User: What surface does this minibinder cover on its target, a PucR family transcriptional regulator from Streptomyces?

Target: MTDASTDPRVGALLELTQGLLTRYTELASSVAGQLPGPVRAELVDHVQTVAQEARDRYAEIAAMPYQSAADRIEDYARQPGIDDAQRRILRGAVRVARGEQL

Starting binder: DDDDDDKKKKKKKIKKKKIKKVIKKIIEDFEDLIENIMDGFDQKADKIKKEKDDDDDDDDAKIIKAAIDLYERVMRQIRKAFALVKKLAPELIG

The two are predicted to dock like this:
Amino acid sequence: MTDASTDPRVGALLELTQGLLTRYTELASSVAGQLPGPVRAELVDHVQTVAQEARDRYAEIAAMPYQSAADRIEDYARQPGIDDAQRRILRGAVRVARGEQL
Amino acid sequence: DDDDDDKKKKKKKIKKKKIKKVIKKIIEDFEDLIENIMDGFDQKADKIKKEKDDDDDDDDAKIIKAAIDLYERVMRQIRKAFALVKKLAPELIG
Repeated sequence: MTDASTDPRVGALLELTQGLLTRYTELASSVAGQLPGPVRAELVDHVQTVAQEARDRYAEIAAMPYQSAADRIEDYARQPGIDDAQRRILRGAVRVARGEQL
Repeated sequence: DDDDDDKKKKKKKIKKKKIKKVIKKIIEDFEDLIENIMDGFDQKADKIKKEKDDDDDDDDAKIIKAAIDLYERVMRQIRKAFALVKKLAPELIG
């Protein structure tokens, strides 16, 4: 289990979306060779564009548990009793978890 | 080739008719994708959304919303592909 999310429905929706993209790609591939060149080129480009956008959103969704963890670390760093040196370290960890360069 | 102009016209007309048949079949295949496959995916997505609505699970609401938005965006993009094929096919049939 690699699920940092507590909701298994996220995985189900992502798998459903991937299945939809697979069926679309299969249909587009099966008919592309029968389409005239300009229409074929636009369909292929659209398939690639949709797939790339989905890949970017998958990465964004995969990062969300790390963003949630970063938020919790940031909240912890605000507690009384955390000294300045500890707070600096914790804020560095927050930036790493959010993908910020140090 | 002078006396065969009518035969060449008929042969080209038959080739255009065959191409129109192929284009119509392709459009029907995309419509079948919409009717038979994307509707099924929407039904499955609706079941998953109902499970979310039954949970008092605010911590994951942002992630679930992002997953729903991705699914719906992909559905819209596939429908745009149908519109593209339908728009361009008449120009190519002539």

Reply: It covers a largely hydrophobic helical face, laying two helices along the target's Leu13, Leu16, Leu20, Tyr24 and Leu27. All structures and binding outcomes here are computational predictions, and none has been measured.

User: What happens with Lys52 to Gln and Ala67 to Trp in the binder?

Reply: Lys52 makes a backbone hydrogen bond to target Arg9, and Ala67 touches target Val10 and Leu13. This variant is predicted to bind more weakly. Gln52 loses the bond, while Trp67 reaches more target residues but may crowd its neighbors, which lose contacts.

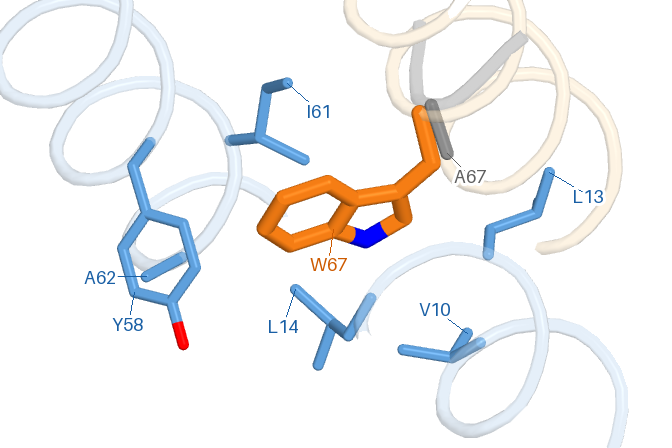
Ala67 to Trp, old side chain gray and new orange, with target residues including Leu13, Tyr58 and Ile61 in blue. Here and below, any dashes link polar atoms that lie close in one sampled model; the text follows the consensus of the predictions, so the two can differ.

User: And Lys44 to Tyr with Ala45 to Met?

Reply: Lys44 rests against target Leu16, which Ala45 only grazes. The pair is expected to reduce affinity sharply. Neither new side chain can be placed reliably, so the cause is unclear.

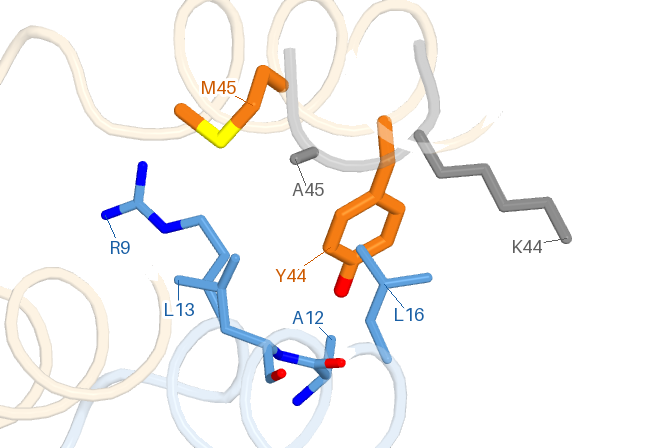
Lys44 to Tyr and Ala45 to Met, overlaid on the earlier pose near target Leu13 and Leu16.

User: What about Leu88 to Ala and Ile93 to Phe?

Reply: Leu88 touches target Val39 and Glu42; Ile93 has no lasting contact. The substitutions are predicted to strengthen binding, and both carry forward. Ala88 keeps both partners, Phe93 stays off the target, and binder Val85 gains target Val39. A smaller residue at 88 may let the helix settle, but neither substitution is tested alone.

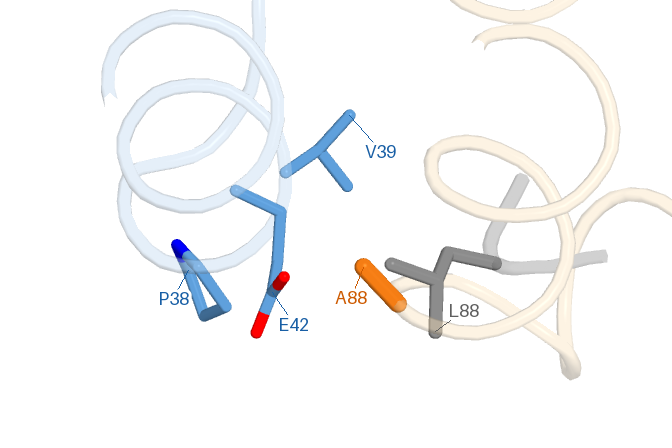
Leu88 to Ala beside target Val39 and Glu42.

User: On that background, Ala66 to Phe and Ala67 to Gln?

Reply: Ala66 meets target Ile61 and Met64, and Ala67 meets target Leu13. This variant is predicted to bind far more weakly. Its placement is uncertain; there may be too little room for larger side chains.

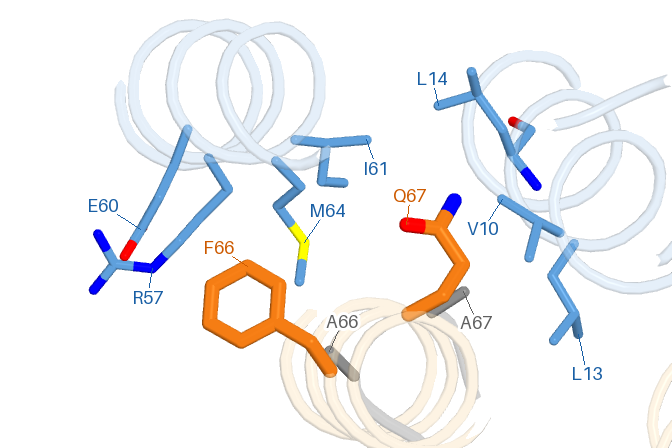
Ala66 to Phe and Ala67 to Gln near target Leu13, Ile61 and Met64.

User: Ile37 to Arg with Asp53 to Pro?

Reply: Ile37 lies against target Arg23 and Leu27, while Asp53 brushes target Arg9. The pair is predicted to diminish binding greatly. Pro53 contacts Arg9, but Arg37 disengages, perhaps repelled by Arg23.

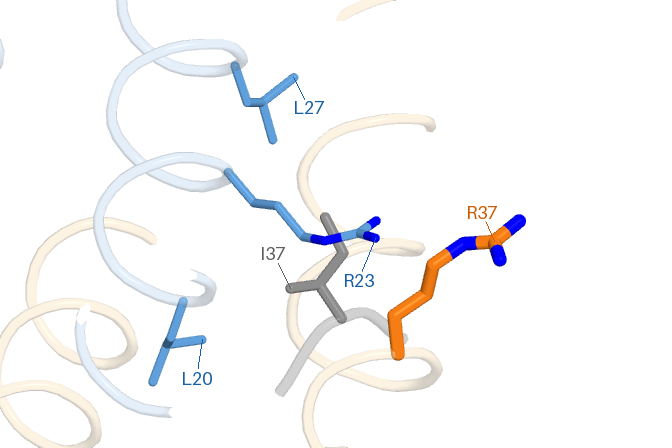
Ile37 to Arg near target Arg23 and Leu27.

User: How about Asp57 to Tyr and Met75 to Ile?

Reply: Asp57 has no stable target partner, and Met75 touches target Leu20. These are expected to reduce affinity substantially. No dependable pose emerges to explain why.

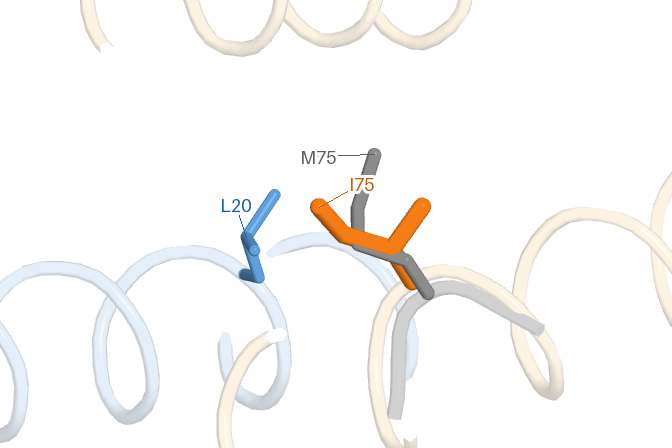
Met75 to Ile beside target Leu20.

User: Gly40 to Asp and Ala81 to Ser?

Reply: Gly40 makes no consistent contact, and Ala81 sits against target Tyr24. This variant is predicted to bind more tightly and becomes the best design so far. Ser81 keeps Tyr24, Asp40 remains unengaged, and binder Leu84 picks up target Glu42. These small differences do not clearly explain the gain.

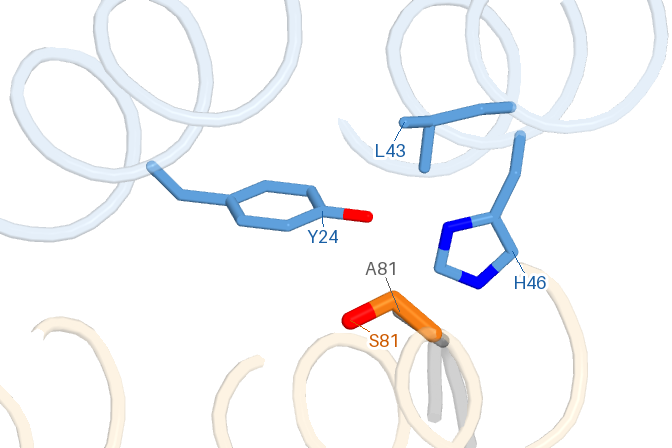
Ala81 to Ser near target Tyr24, Leu43 and His46.

User: From there, Ala66 to Leu and Leu84 to Val?

Reply: Ala66 touches target Ile61 and Met64; Leu84 touches target Glu42 and His46. The pair is predicted to weaken binding markedly. Leu66 trades Met64 for target Arg57 and Glu60, Val84 loses His46, and the binder shifts, possibly pushed by the bulk at 66.

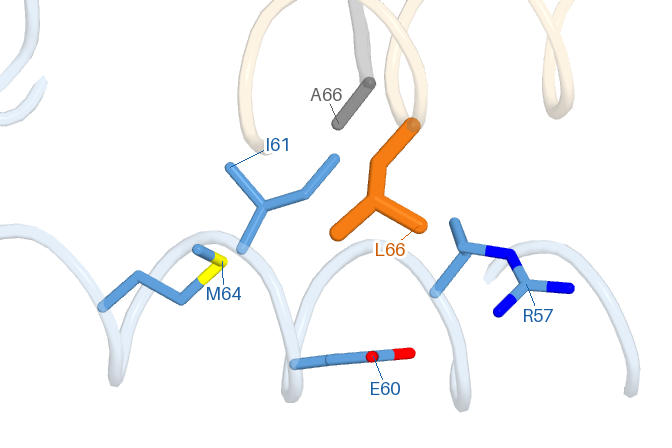
Ala66 to Leu among target Arg57, Glu60, Ile61 and Met64.

User: What do Lys44 to Gln and Tyr71 to Phe do?

Reply: Both original residues contact target Leu16, and Tyr71 also meets target Leu20. Together they are predicted to diminish binding severely. Phe71 retains its partners, but Gln44 lets go and contacts rearrange along the first helix. Lysine's long carbon chain may help seat that helix, though the missing hydroxyl could also matter.

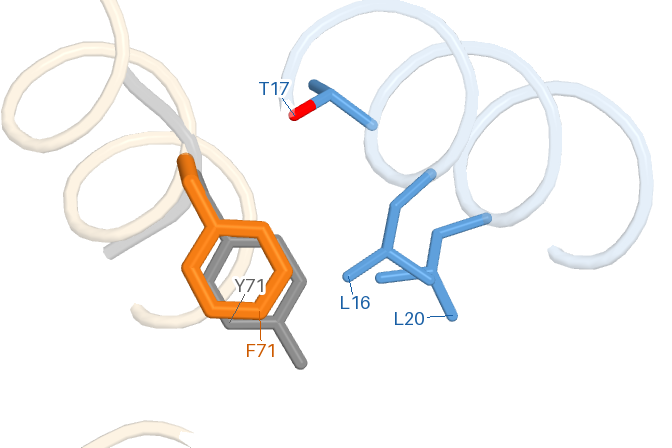
Tyr71 to Phe beside target Leu16 and Leu20.

User: Ile64 to Lys with Ala67 to Ile?

Reply: Ile64 contacts target Asp7 and Val10, next to Ala67 on target Leu13. The variant is predicted to bind much more weakly. Its pose is unresolved, but crowding at 67 would fit all three larger replacements there.

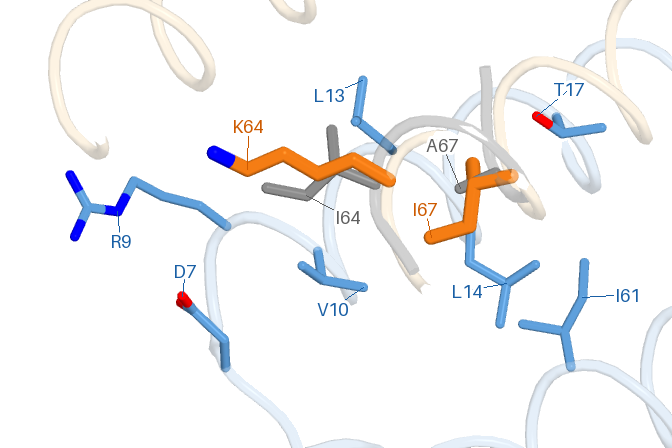
Ile64 to Lys and Ala67 to Ile near target Asp7, Val10 and Leu13.

User: And Phe30 to Tyr with Glu51 to Gln?

Reply: Phe30 covers target Leu27, Ala28 and Val31, and Glu51 forms a backbone hydrogen bond to target Arg9. Predicted affinity is about the same, so neither is adopted. Those contacts all persist, probably because tyrosine preserves the ring and the backbone bond needs no acidic side chain.

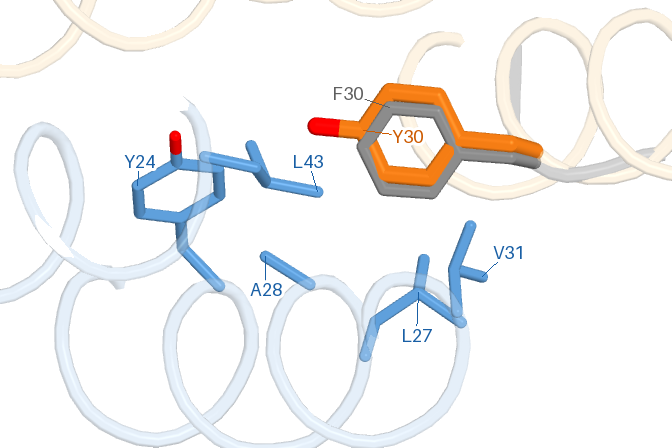
Phe30 to Tyr against target Leu27, Ala28 and Val31.

User: Phe30 to Leu and Ile78 to Met?

Reply: Phe30 occupies that same patch, while Ile78 spans target Leu20 and Tyr24. This combination is expected to reduce affinity greatly. Leu30 loses target Ala28 and Met78 loses Leu20, suggesting that shape matters as well as hydrophobicity.

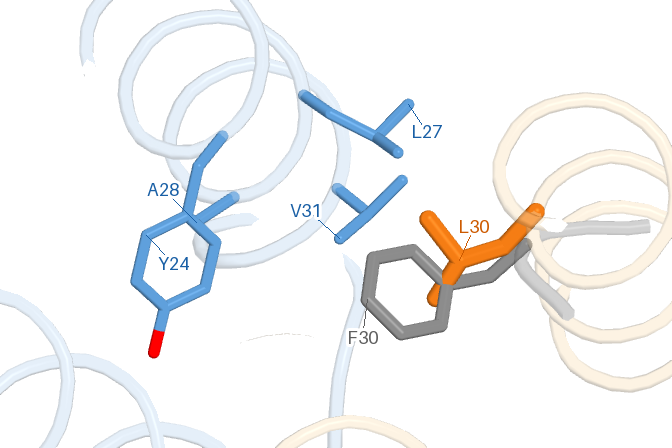
Phe30 to Leu near target Leu27, Ala28 and Val31.

User: What about Ile78 to Asp and Lys80 to Ala?

Reply: Ile78 lies on target Leu20 and Tyr24; Lys80 scarcely reaches target His46. The variant is predicted to bind far more weakly. It has no trustworthy pose, but burying a charge against that hydrophobic patch is probably costly.

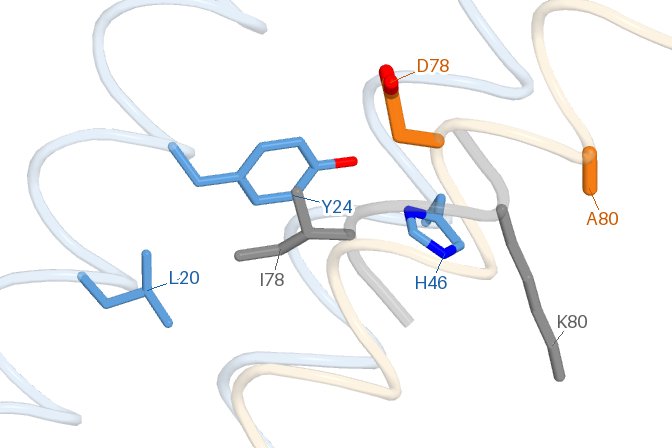
Ile78 to Asp and Lys80 to Ala, overlaid on the earlier pose near target Leu20, Tyr24 and His46.

User: Phe41 to Asn with Leu70 to Tyr?

Reply: Phe41 spans target Leu16, Gly19, Leu20 and Arg23; Leu70 meets target Thr17, Ala54, Arg57 and Ile61. The pair is predicted to weaken binding. Tyr70 adds hydrogen bonds to target Gln18 and the Ala54 backbone, but Asn41 loses Gly19 and Arg23, and binder Tyr71 and Val74 leave Leu20. The lost packing may outweigh the new bonds.

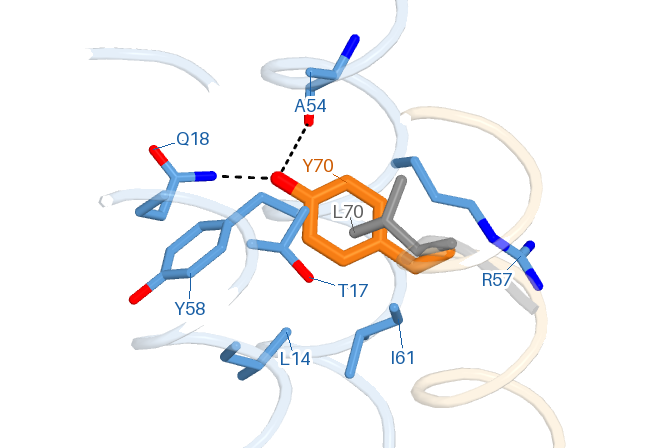
Leu70 to Tyr among target Thr17, Gln18, Ala54 and Tyr58.

User: Phe41 to Ile and Ile63 to Tyr?

Reply: Phe41 covers the patch around target Gly19, and Ile63 touches target Val10, Met64 and Pro65. These substitutions are predicted to diminish binding sharply. With no reliable placement, contacts cannot show why.

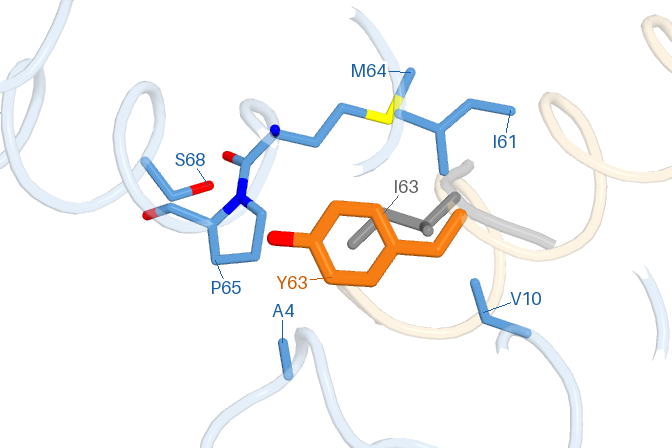
Ile63 to Tyr near target Val10, Met64 and Pro65.

User: How do Phe41 to Met and Asp59 to Asn fare?

Reply: Phe41 reaches from target Leu16 to Arg23, while Asp59 skims target Ser68 and Arg72. This variant is predicted to bind much more weakly. Asn59 hydrogen-bonds to Ser68, but Met41 keeps only target Leu16 and Leu20, plausibly because it lacks the ring's breadth.

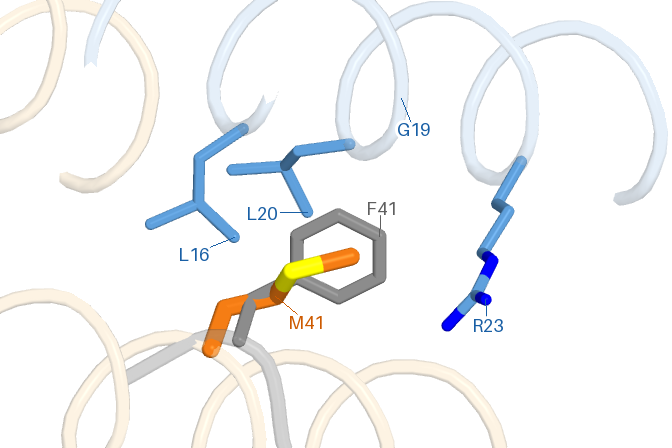
Phe41 to Met beside target Leu16, Gly19, Leu20 and Arg23.

User: And Phe41 to Ser with Val85 to Ala?

Reply: Phe41 has those same partners, and Val85 touches target Leu43. The pair is expected to reduce affinity. Both smaller residues largely lose touch with the target, and a new salt bridge from binder Asp40 to target Arg23 apparently cannot compensate.

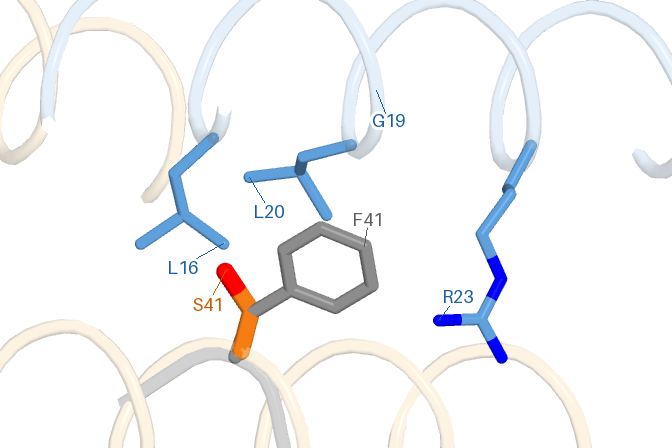
Phe41 to Ser near target Leu16, Gly19, Leu20 and Arg23.

User: Phe30 to Val and Leu70 to Val?

Reply: Phe30 contacts target Leu27, Ala28 and Val31; Leu70 contacts target Thr17, Ala54, Arg57 and Ile61. The substitutions are predicted to weaken binding greatly. Val30 keeps only Leu27, and Val70 loses Thr17 and Ala54 while gaining target Tyr58. Valine is probably too short, and it also suits helices less well.

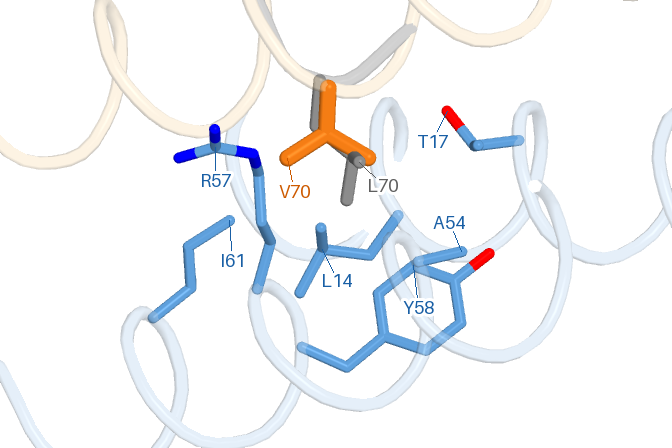
Leu70 to Val among target Thr17, Ala54, Arg57 and Ile61.

User: Which design is best overall?

Reply: The one combining Gly40 to Asp, Ala81 to Ser, Leu88 to Ala and Ile93 to Phe, which is predicted to bind far more tightly than the start.

Final binder: DDDDDDKKKKKKKIKKKKIKKVIKKIIEDFEDLIENIMDDFDQKADKIKKEKDDDDDDDDAKIIKAAIDLYERVMRQIRKSFALVKKAAPELFG

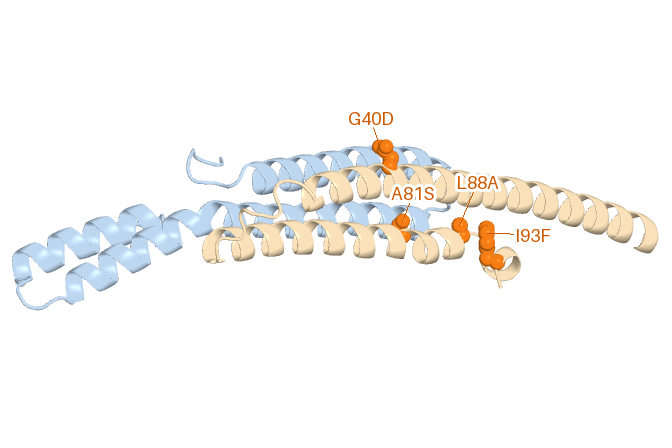
The final complex, target pale blue and binder pale orange, with substituted side chains as orange spheres.

User: So what does this target want from a binder?

Reply: The predictions favor close hydrophobic packing, though paired substitutions leave each position's role an inference. On the binder's first helix, they favor an aromatic ring at 30 over target Leu27 and Val31, isoleucine at 37, phenylalanine at 41 across target Leu16 and Leu20, and lysine at 44. On the second, they favor alanines at 66 and 67, leucine at 70, and isoleucine at 78 against target Leu20 and Tyr24, with small residues accepted at 81 and 88.

They argue against bulk at binder positions 66 and 67, charge at 37 or 78, and losing the rings at 30 or 41, even when new hydrogen bonds form elsewhere.